The target is the ICEBs1 excisionase.

Target sequence: MKGIFMNAKDVQDFLDVSRTTAYQIINDMNQDLLKLGYRVQRGKVNREYFMEKYCYKPTNAKEV

Starting nanobody, numbered sequentially along the chain: EVQLVESGGGLVQPGRSLTLSCAASGFAFSDYPMTWYRQAPGKQRELVAFISGDYIFYADSVKGRFTISRDNAKNSIYLQMNSLRPEDTALYYCAAIKFSEDDDDSIVRYWGQGTQVTVSS

Predicted structure:
Amino acid sequence: MKGIFMNAKDVQDFLDVSRTTAYQIINDMNQDLLKLGYRVQRGKVNREYFMEKYCYKPTNAKEV
Amino acid sequence: EVQLVESGGGLVQPGRSLTLSCAASGFAFSDYPMTWYRQAPGKQRELVAFISGDYIFYADSVKGRFTISRDNAKNSIYLQMNSLRPEDTALYYCAAIKFSEDDDDSIVRYWGQGTQVTVSS
Repeated sequence: MKGIFMNAKDVQDFLDVSRTTAYQIINDMNQDLLKLGYRVQRGKVNREYFMEKYCYKPTNAKEV
Repeated sequence: EVQLVESGGGLVQPGRSLTLSCAASGFAFSDYPMTWYRQAPGKQRELVAFISGDYIFYADSVKGRFTISRDNAKNSIYLQMNSLRPEDTALYYCAAIKFSEDDDDSIVRYWGQGTQVTVSS
């Protein structure tokens, strides 16, 4: 089971970006999460939130 | 089959503007997460801008100058590039990432071929 958080290397590997860009993304998303009232960890981002924004997930129900 | 096709690149003078387009086909586009990347020769690939629904991210190097937008009716995203600088010279391309339909832990990545932007002073 994958952890609740993604670190900078996880973001780098997923998006194929530099370490600097990975930290910029993590910081940007964590600012959003703080505004929504969630707890954050420095240098890491919630995996579910990251995947929700960066990875399209088809629904189980088809749209007609 | 999924295809991403970029257009709108060219040679421009510093300080000018250019609009890139990325047309997508082969999947339902509505609110699909889309990314603009760029890569200059001899440099690492750089994420420039990202859009997913109402969430937008810009790299610090382009914040305030570039604007990403989406037109779901045309299955397209756009990158408006203002105040262009020589360091913006790169191959620009769009990408999309989705979960595999067959395996919840697997992802599929789609890349365009890119459009060249050259900013020359």

All structures here are predicted, and every outcome reflects a computed assessment of the interface rather than an experiment.

## Position 99

The binder's Phe99, in CDR3, rests against the target's Met51, Cys55 and Lys57, and its backbone hydrogen-bonds to that of Tyr56. What does the larger ring of F99W do?

The mutant scores level with the starting design, which remains the running best. Tryptophan keeps the same partners, so its extra surface seems to add little.

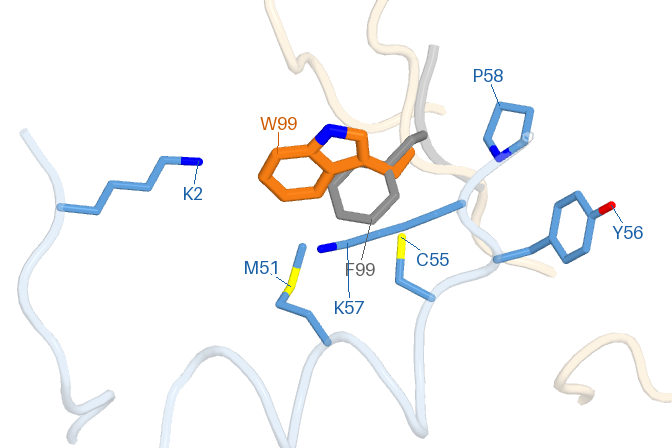
F99W near Met51, Cys55 and Lys57, with the old side chain gray, the new one orange and target residues blue. Here and below, any dashes link polar atoms that lie close in one sampled model; the text counts only contacts that most of the models share.

## Position 57

In CDR2, Phe57 lies along the target's helical Gln24, Ile25 and Asp28. What if F57R offers that aspartate a positive charge?

This scores below the running best. Arg57 forms a salt bridge with Asp28 but leaves Gln24 and Ile25, and the charge pair apparently cannot repay the lost packing.

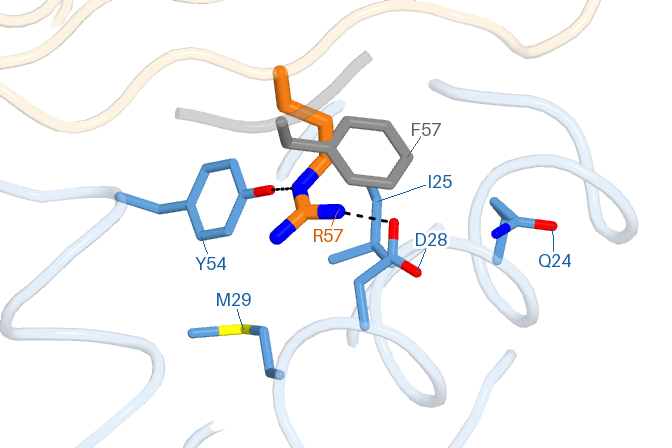
F57R beside the target's Gln24, Ile25 and Asp28.

## Positions 33 and 50

Pro33 in CDR1 touches the target from Lys53 to Tyr56, while Phe50 in CDR2 meets Lys53 and Tyr54. How do P33A and F50R fare?

Together they score far below the running best, with no reliable pose. Lost nonpolar packing is a plausible cause, though neither edit can be singled out.

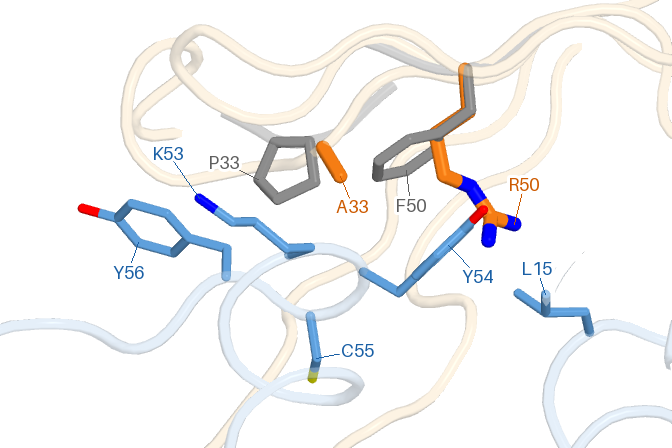
P33A and F50R laid onto the earlier pose, near the target's Lys53 and Tyr54.

## Positions 50 and 57

Suppose F50A and F57K replace two binder rings, one against the target's Lys53 and Tyr54, the other against Gln24, Ile25 and Asp28. What follows?

The mutant scores far below the running best. Its placement is uncertain, but stripping both rings probably removes too much contact surface.

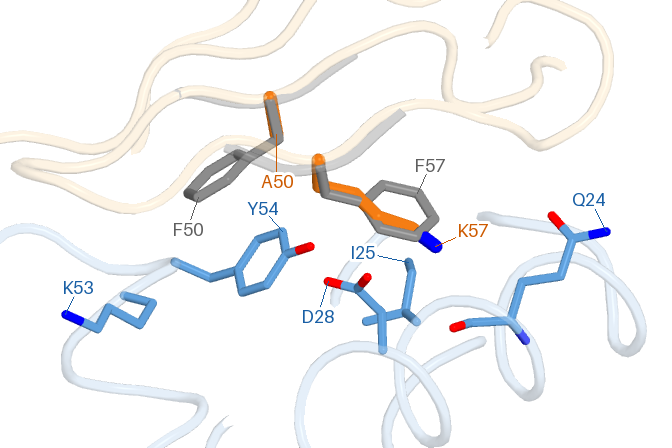
F50A and F57K laid onto the earlier pose, near the target's Ile25, Asp28 and Tyr54.

## Positions 28, 52, 55 and 98

The binder's Ser52 hydrogen-bonds to the target's Lys53 backbone and its Tyr55 to target Asp28. Its Lys98 touches target Tyr56, and its Ala28 has no steady partner. What comes of A28T, S52I, Y55F and K98A?

The combination scores far below the running best. Without a dependable pose, contacts cannot tell us why.

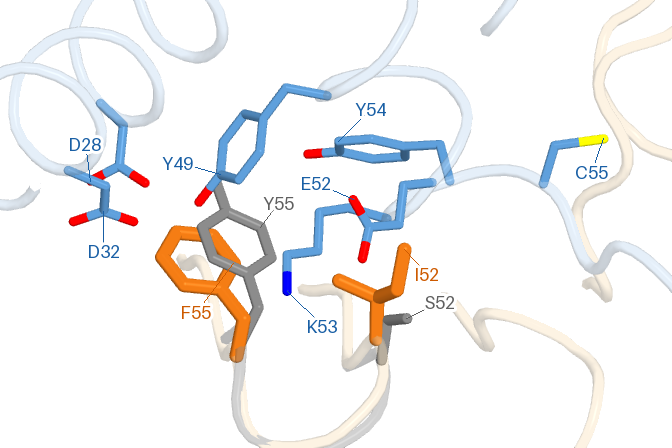
S52I and Y55F laid onto the earlier pose, near the target's Asp28 and Lys53.

## Positions 55 and 109

Besides bonding to Asp28, the binder's Tyr55 leans on the target's Lys53 and Tyr54. Arg109 in CDR3 hydrogen-bonds to the target's Phe14 backbone. What happens when Y55V and R109K shorten both?

They score below the running best, and the pose is unclear. Perhaps the shorter side chains cannot reach their partners.

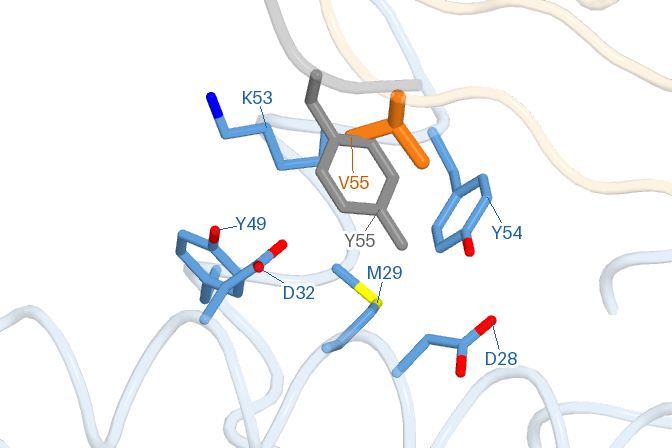
Y55V with the target's Asp28, Lys53 and Tyr54.

## Positions 52, 55, 99 and 107

The binder's Ser52 and Tyr55 meet target Lys53, its Phe99 meets Met51, and its Ile107 covers Phe14. Where do S52G, Y55N, F99G and I107R take the design?

It scores far below the running best and has no trustworthy pose. Losing two rings and putting a charge where a nonpolar contact was could both contribute.

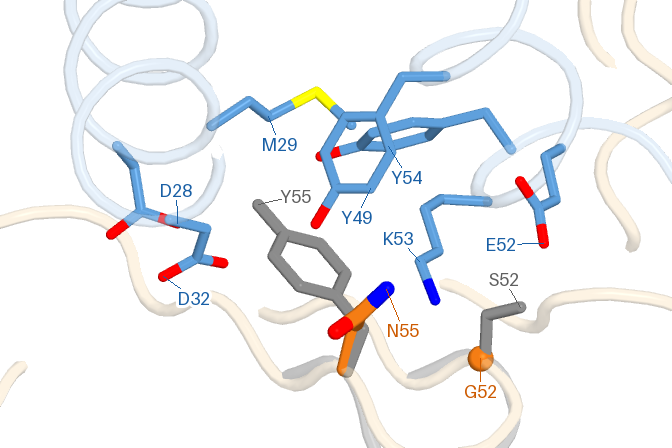
S52G and Y55N laid onto the earlier pose, near the target's Asp28 and Lys53.

## Tryptophan at 55

What if Y55W alone enlarges the binder ring that meets the target's Asp28, Lys53 and Tyr54?

The result scores below the running best. Trp55 reaches Met29 and Asp32 and hydrogen-bonds to Tyr54 instead of Asp28. These broader contacts do not explain the drop.

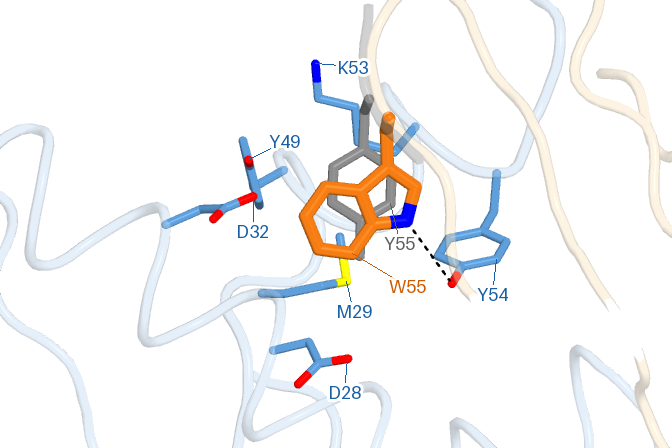
Y55W among the target's Asp28, Met29, Asp32 and Tyr54.

## Positions 54, 55, 57 and 97

The binder's Asp54 grazes target Lys53, and its Tyr55 and Phe57 share Asp28. Ile97 in CDR3 touches target Phe14 and pairs backbones with Tyr56. How do D54T, Y55K, F57Y and I97R compare?

This mutant scores below the running best, its placement unresolved. Charged side chains may be poor substitutes for the packing at 55 and 97.

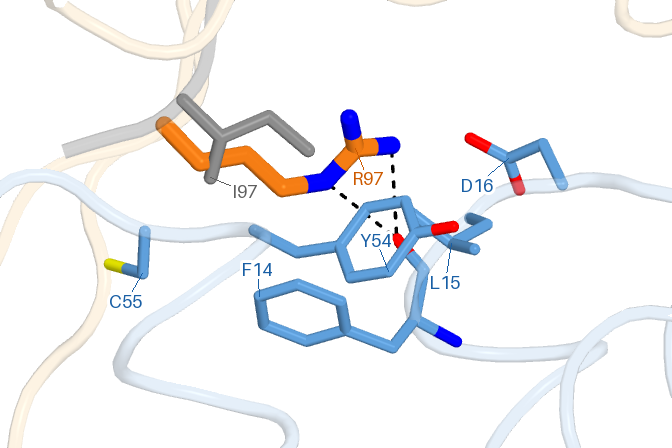
I97R near the target's Phe14, Leu15 and Asp16.

## Positions 33, 52, 55 and 100

The binder's Pro33, Ser52 and Tyr55 all touch target Lys53, while Ser100 in CDR3 makes no lasting contact. What do P33F, S52I, Y55F and S100Y bring?

The mutant scores above the running best, and all four edits carry forward. The pose shifts: Phe33 meets the target's Phe14, Leu15 and Phe50, Ile52 meets Tyr54, and Phe55 lies against Asp28, Met29, Asp32 and Tyr54. Tyr100 finds no steady partner, and the binder's own Phe50 moves to target Leu15 and Ile25.

Better coverage of this hydrophobic patch is the likely gain. S52I and Y55F also appear in an earlier, much poorer mutant, so the accompanying edits matter.

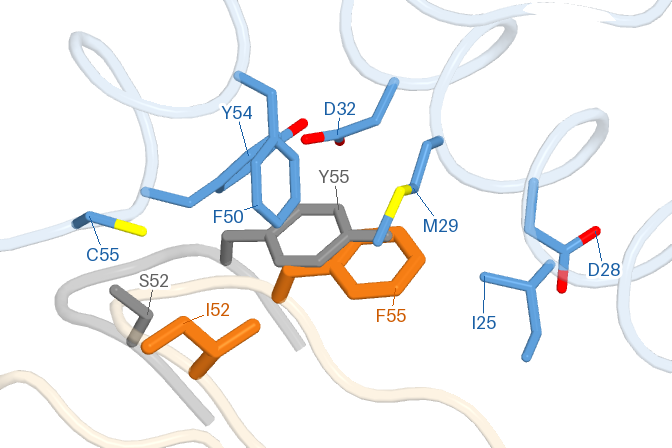
S52I and Y55F with the target's Asp28, Met29, Asp32 and Tyr54.

## Tyrosine at 33

The binder's Phe33 now sits among the target's Phe14, Leu15 and Phe50. What difference does the hydroxyl of F33Y make?

Tyrosine scores below the running best. It leaves that cluster for target Cys55, and binder Ile52 loses Tyr54. A hydroxyl is probably costly to bury among such nonpolar neighbours.

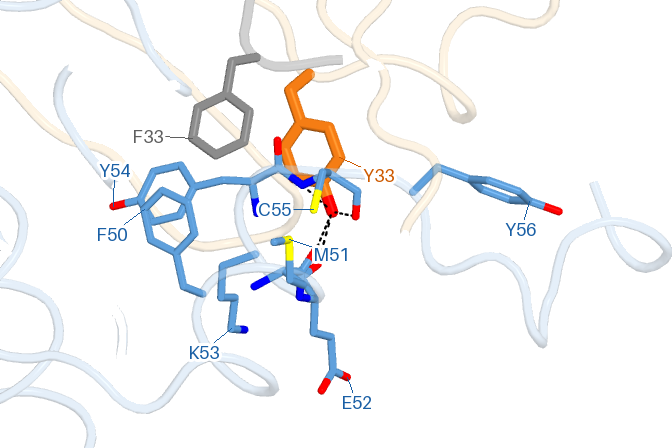
F33Y near the target's Phe50, Tyr54 and Cys55.

## Position 31

Asp31 in CDR1 touches Tyr56 in a target loop. What if D31W swaps this small acid for a broad ring?

Scoring above the running best, this mutant takes its place. Trp31 settles against the target's Lys57 and Pro58, and proline plausibly offers the ring a good stacking surface. Binder Phe99 also gains target Phe50, and binder Asp104 gains Met51, although the salt bridge from binder Asp105 to Arg47 goes.

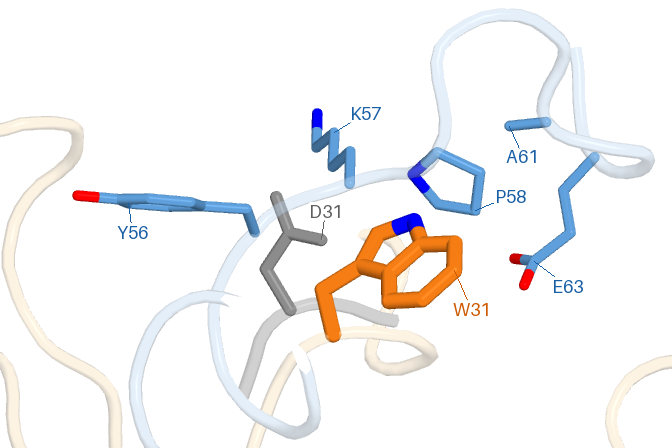
D31W beside the target's Tyr56, Lys57 and Pro58.

## Positions 55 and 109 again

Binder Phe55 contacts the target's Asp28, Met29, Asp32 and Tyr54, and binder Arg109 now bonds to the Asp13 backbone. What is the effect of F55Y with R109G?

The pair scores far below the running best. The pose moves, Tyr55 hydrogen-bonds to Asp28 and the Met29 backbone, and Gly109 has no stable contact. Binder Phe33 loses Met29 and Tyr54. Either edit could be responsible.

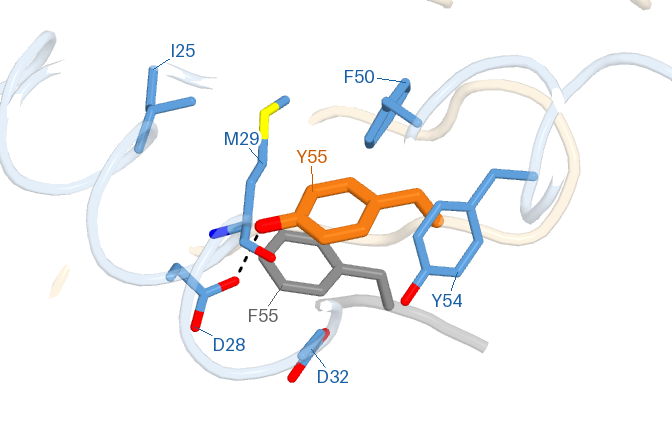
F55Y with the target's Asp28, Met29 and Tyr54.

## Tyrosine at 55

Then what does F55Y do alone, at the same site against the target's Asp28, Met29, Asp32 and Tyr54?

It scores below the running best, though less severely, suggesting that losing Arg109 carries its own cost. Both new hydrogen bonds form, but the binder's Phe33 and Ile52 lose Tyr54. Accommodating the hydroxyl seems to disturb nearby packing.

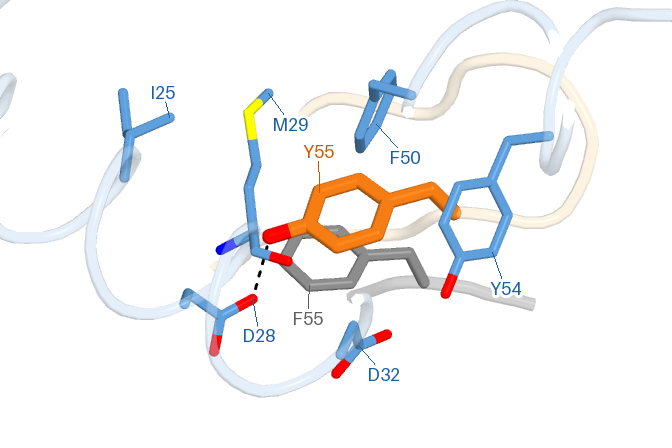
F55Y among the target's Asp28, Met29, Asp32 and Tyr54.

## Tyrosine at 50

The binder's Phe50 nestles against the target's Leu15, Ile25 and Met29. How does F50Y fare there?

This single edit scores far below the running best. Tyr50 keeps Leu15 and Ile25 but loses Met29, and binder Phe55 parts from Asp28 and Met29. This greasy site likely has little room for a polar group.

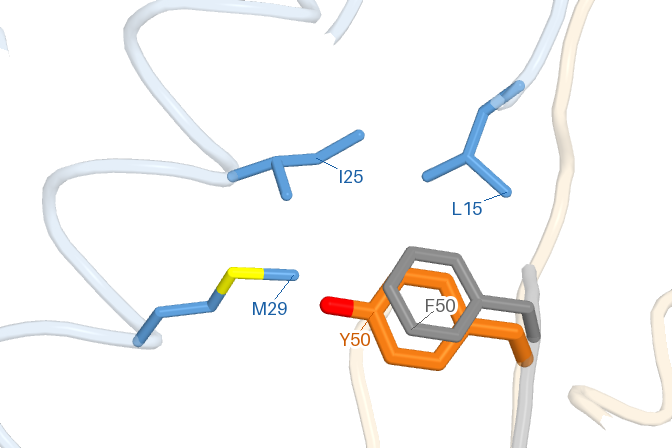
F50Y against the target's Leu15, Ile25 and Met29.

## Positions 52 and 101

Binder Ile52 rests on target Tyr54, while Glu101 in CDR3 only brushes target Tyr56. What happens when I52A and E101G trim both?

The mutant scores above the running best, so both edits stay. Ala52 just grazes Tyr54, and Gly101 scarcely reaches target Lys2. Contacts do not explain the gain, though less crowding or a freer loop might.

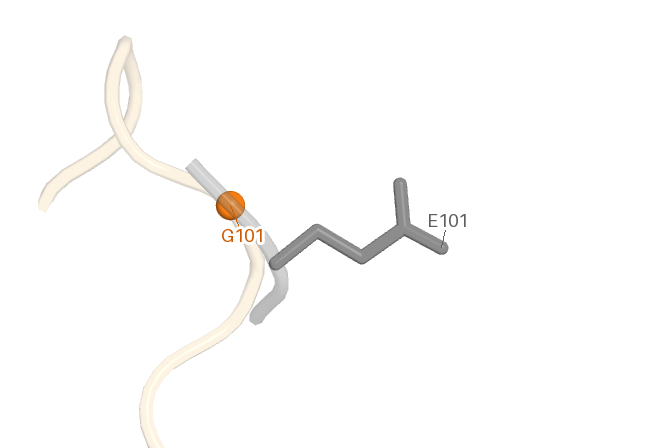
E101G, with the unedited binder laid onto the mutant's pose and no target residue close enough to draw.

## Positions 33 and 107

Binder Phe33 now touches the target's Phe14, Leu15, Met29, Phe50 and Tyr54, and binder Ile107 touches Asp13 and Phe14. What about F33A with I107H?

These edits score far below the running best. Ala33 retains only Tyr54, and His107 only Phe14. A gap in the hydrophobic cluster is a likely cause, but histidine may share the blame.

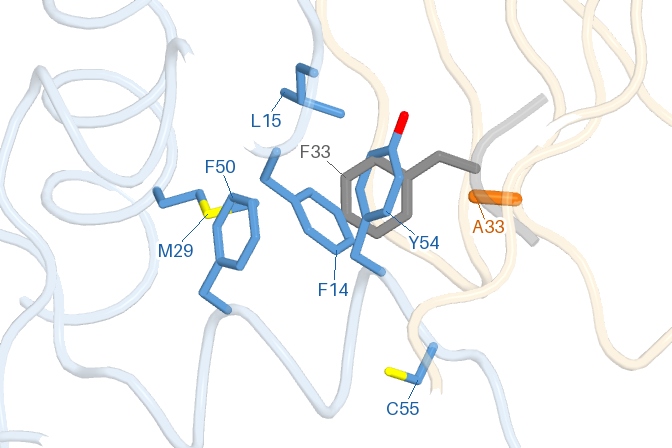
F33A amid the target's Phe14, Leu15, Met29, Phe50 and Tyr54.

## Positions 30, 55, 99 and 107

The binder's Ser30 skims target Tyr56, and its Phe55 lies between Tyr54 and the Met29 helix. Its Phe99 covers the target's Met6, Phe14, Phe50 and Met51, and its Ile107 meets Asp13 and Phe14. How do S30Y, F55W, F99M and I107L perform?

The set scores far below the running best. Trp55 gains Ile25 and a hydrogen bond to Asp28 but loses Asp32. Met99 keeps only Phe14 and Met51, Leu107 only Phe14, and Tyr30 has no regular partner. Thinner packing in several places may add up.

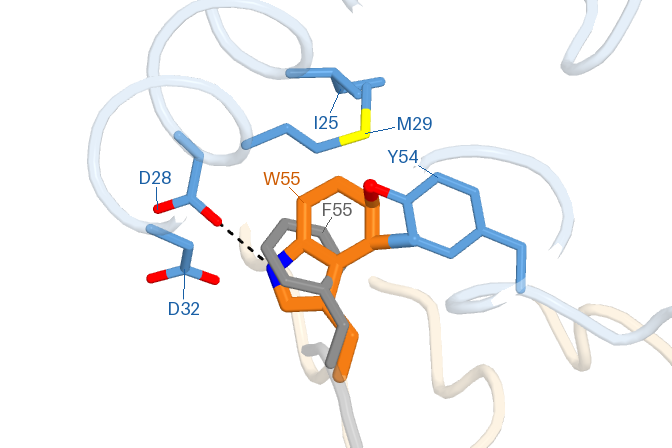
F55W beside the target's Ile25, Asp28, Met29 and Tyr54.

## Valine at 55

What if F55V keeps this binder position nonpolar but removes the ring touching the target's Asp28, Met29, Asp32 and Tyr54?

Valine scores far below the running best, leaving no convincing pose. It is probably too short to span those residues.

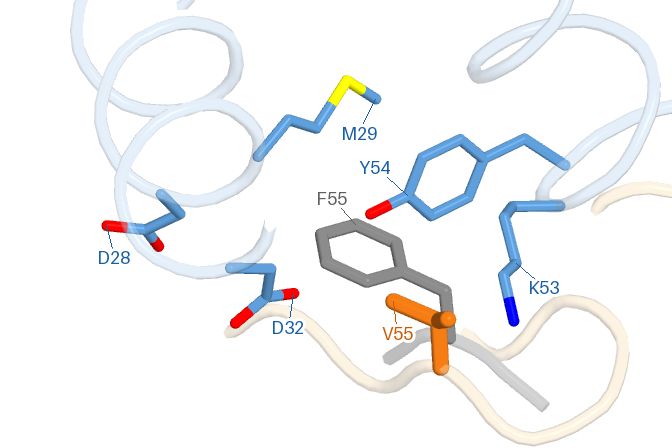
F55V near the target's Asp28, Met29, Asp32 and Tyr54.

## What the target wants

The best design overall carries D31W, P33F, S52A, Y55F, S100Y and E101G. It scores far above the start, and its interface is confidently predicted.

Final sequence: EVQLVESGGGLVQPGRSLTLSCAASGFAFSWYFMTWYRQAPGKQRELVAFIAGDFIFYADSVKGRFTISRDNAKNSIYLQMNSLRPEDTALYYCAAIKFYGDDDDSIVRYWGQGTQVTVSS

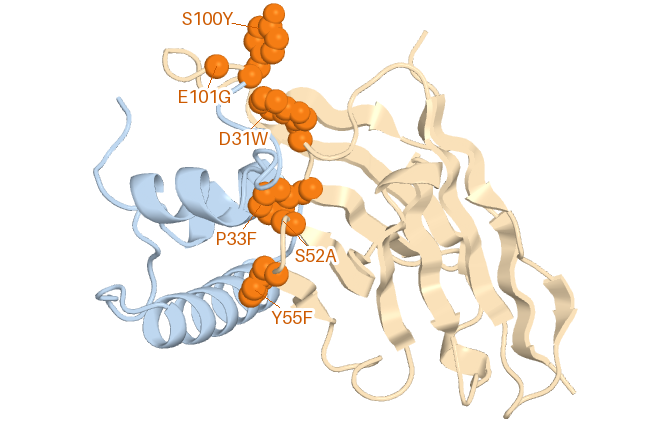
The final complex, with the target pale blue, the binder pale orange and side chains that differ from the start as orange spheres.

The predictions favor phenylalanines covering the target's hydrophobic face. Binder Phe33 meets the cluster of Phe14, Leu15, Met29, Phe50 and Tyr54, binder Phe50 covers Leu15, Ile25 and Met29, and binder Phe55 spans from the Met29 helix to Tyr54. The binder's Phe57 and Phe99 extend this packing toward Ile25 and Met51 respectively, and its Trp31 adds a broad ring on Pro58. Small residues at binder positions 52 and 101 are favored as a pair.

Around these, the modelled interface keeps the binder's Ile97 and Ile107 on target Phe14 and its Arg109 bonded to the Asp13 backbone. Framework residues Tyr37, Arg45, Leu47 and Asp60 meet the target's Leu15, Asp16, Val17 and Gln24 respectively, though no mutant tests them.

The predictions disfavor hydroxyls on the binder's rings at 33, 50 and 55, valine at 55 and, in the starting pose, tryptophan at 55 or arginine at 57. On this surface they favor intact nonpolar packing over a new hydrogen bond or salt bridge that disturbs it.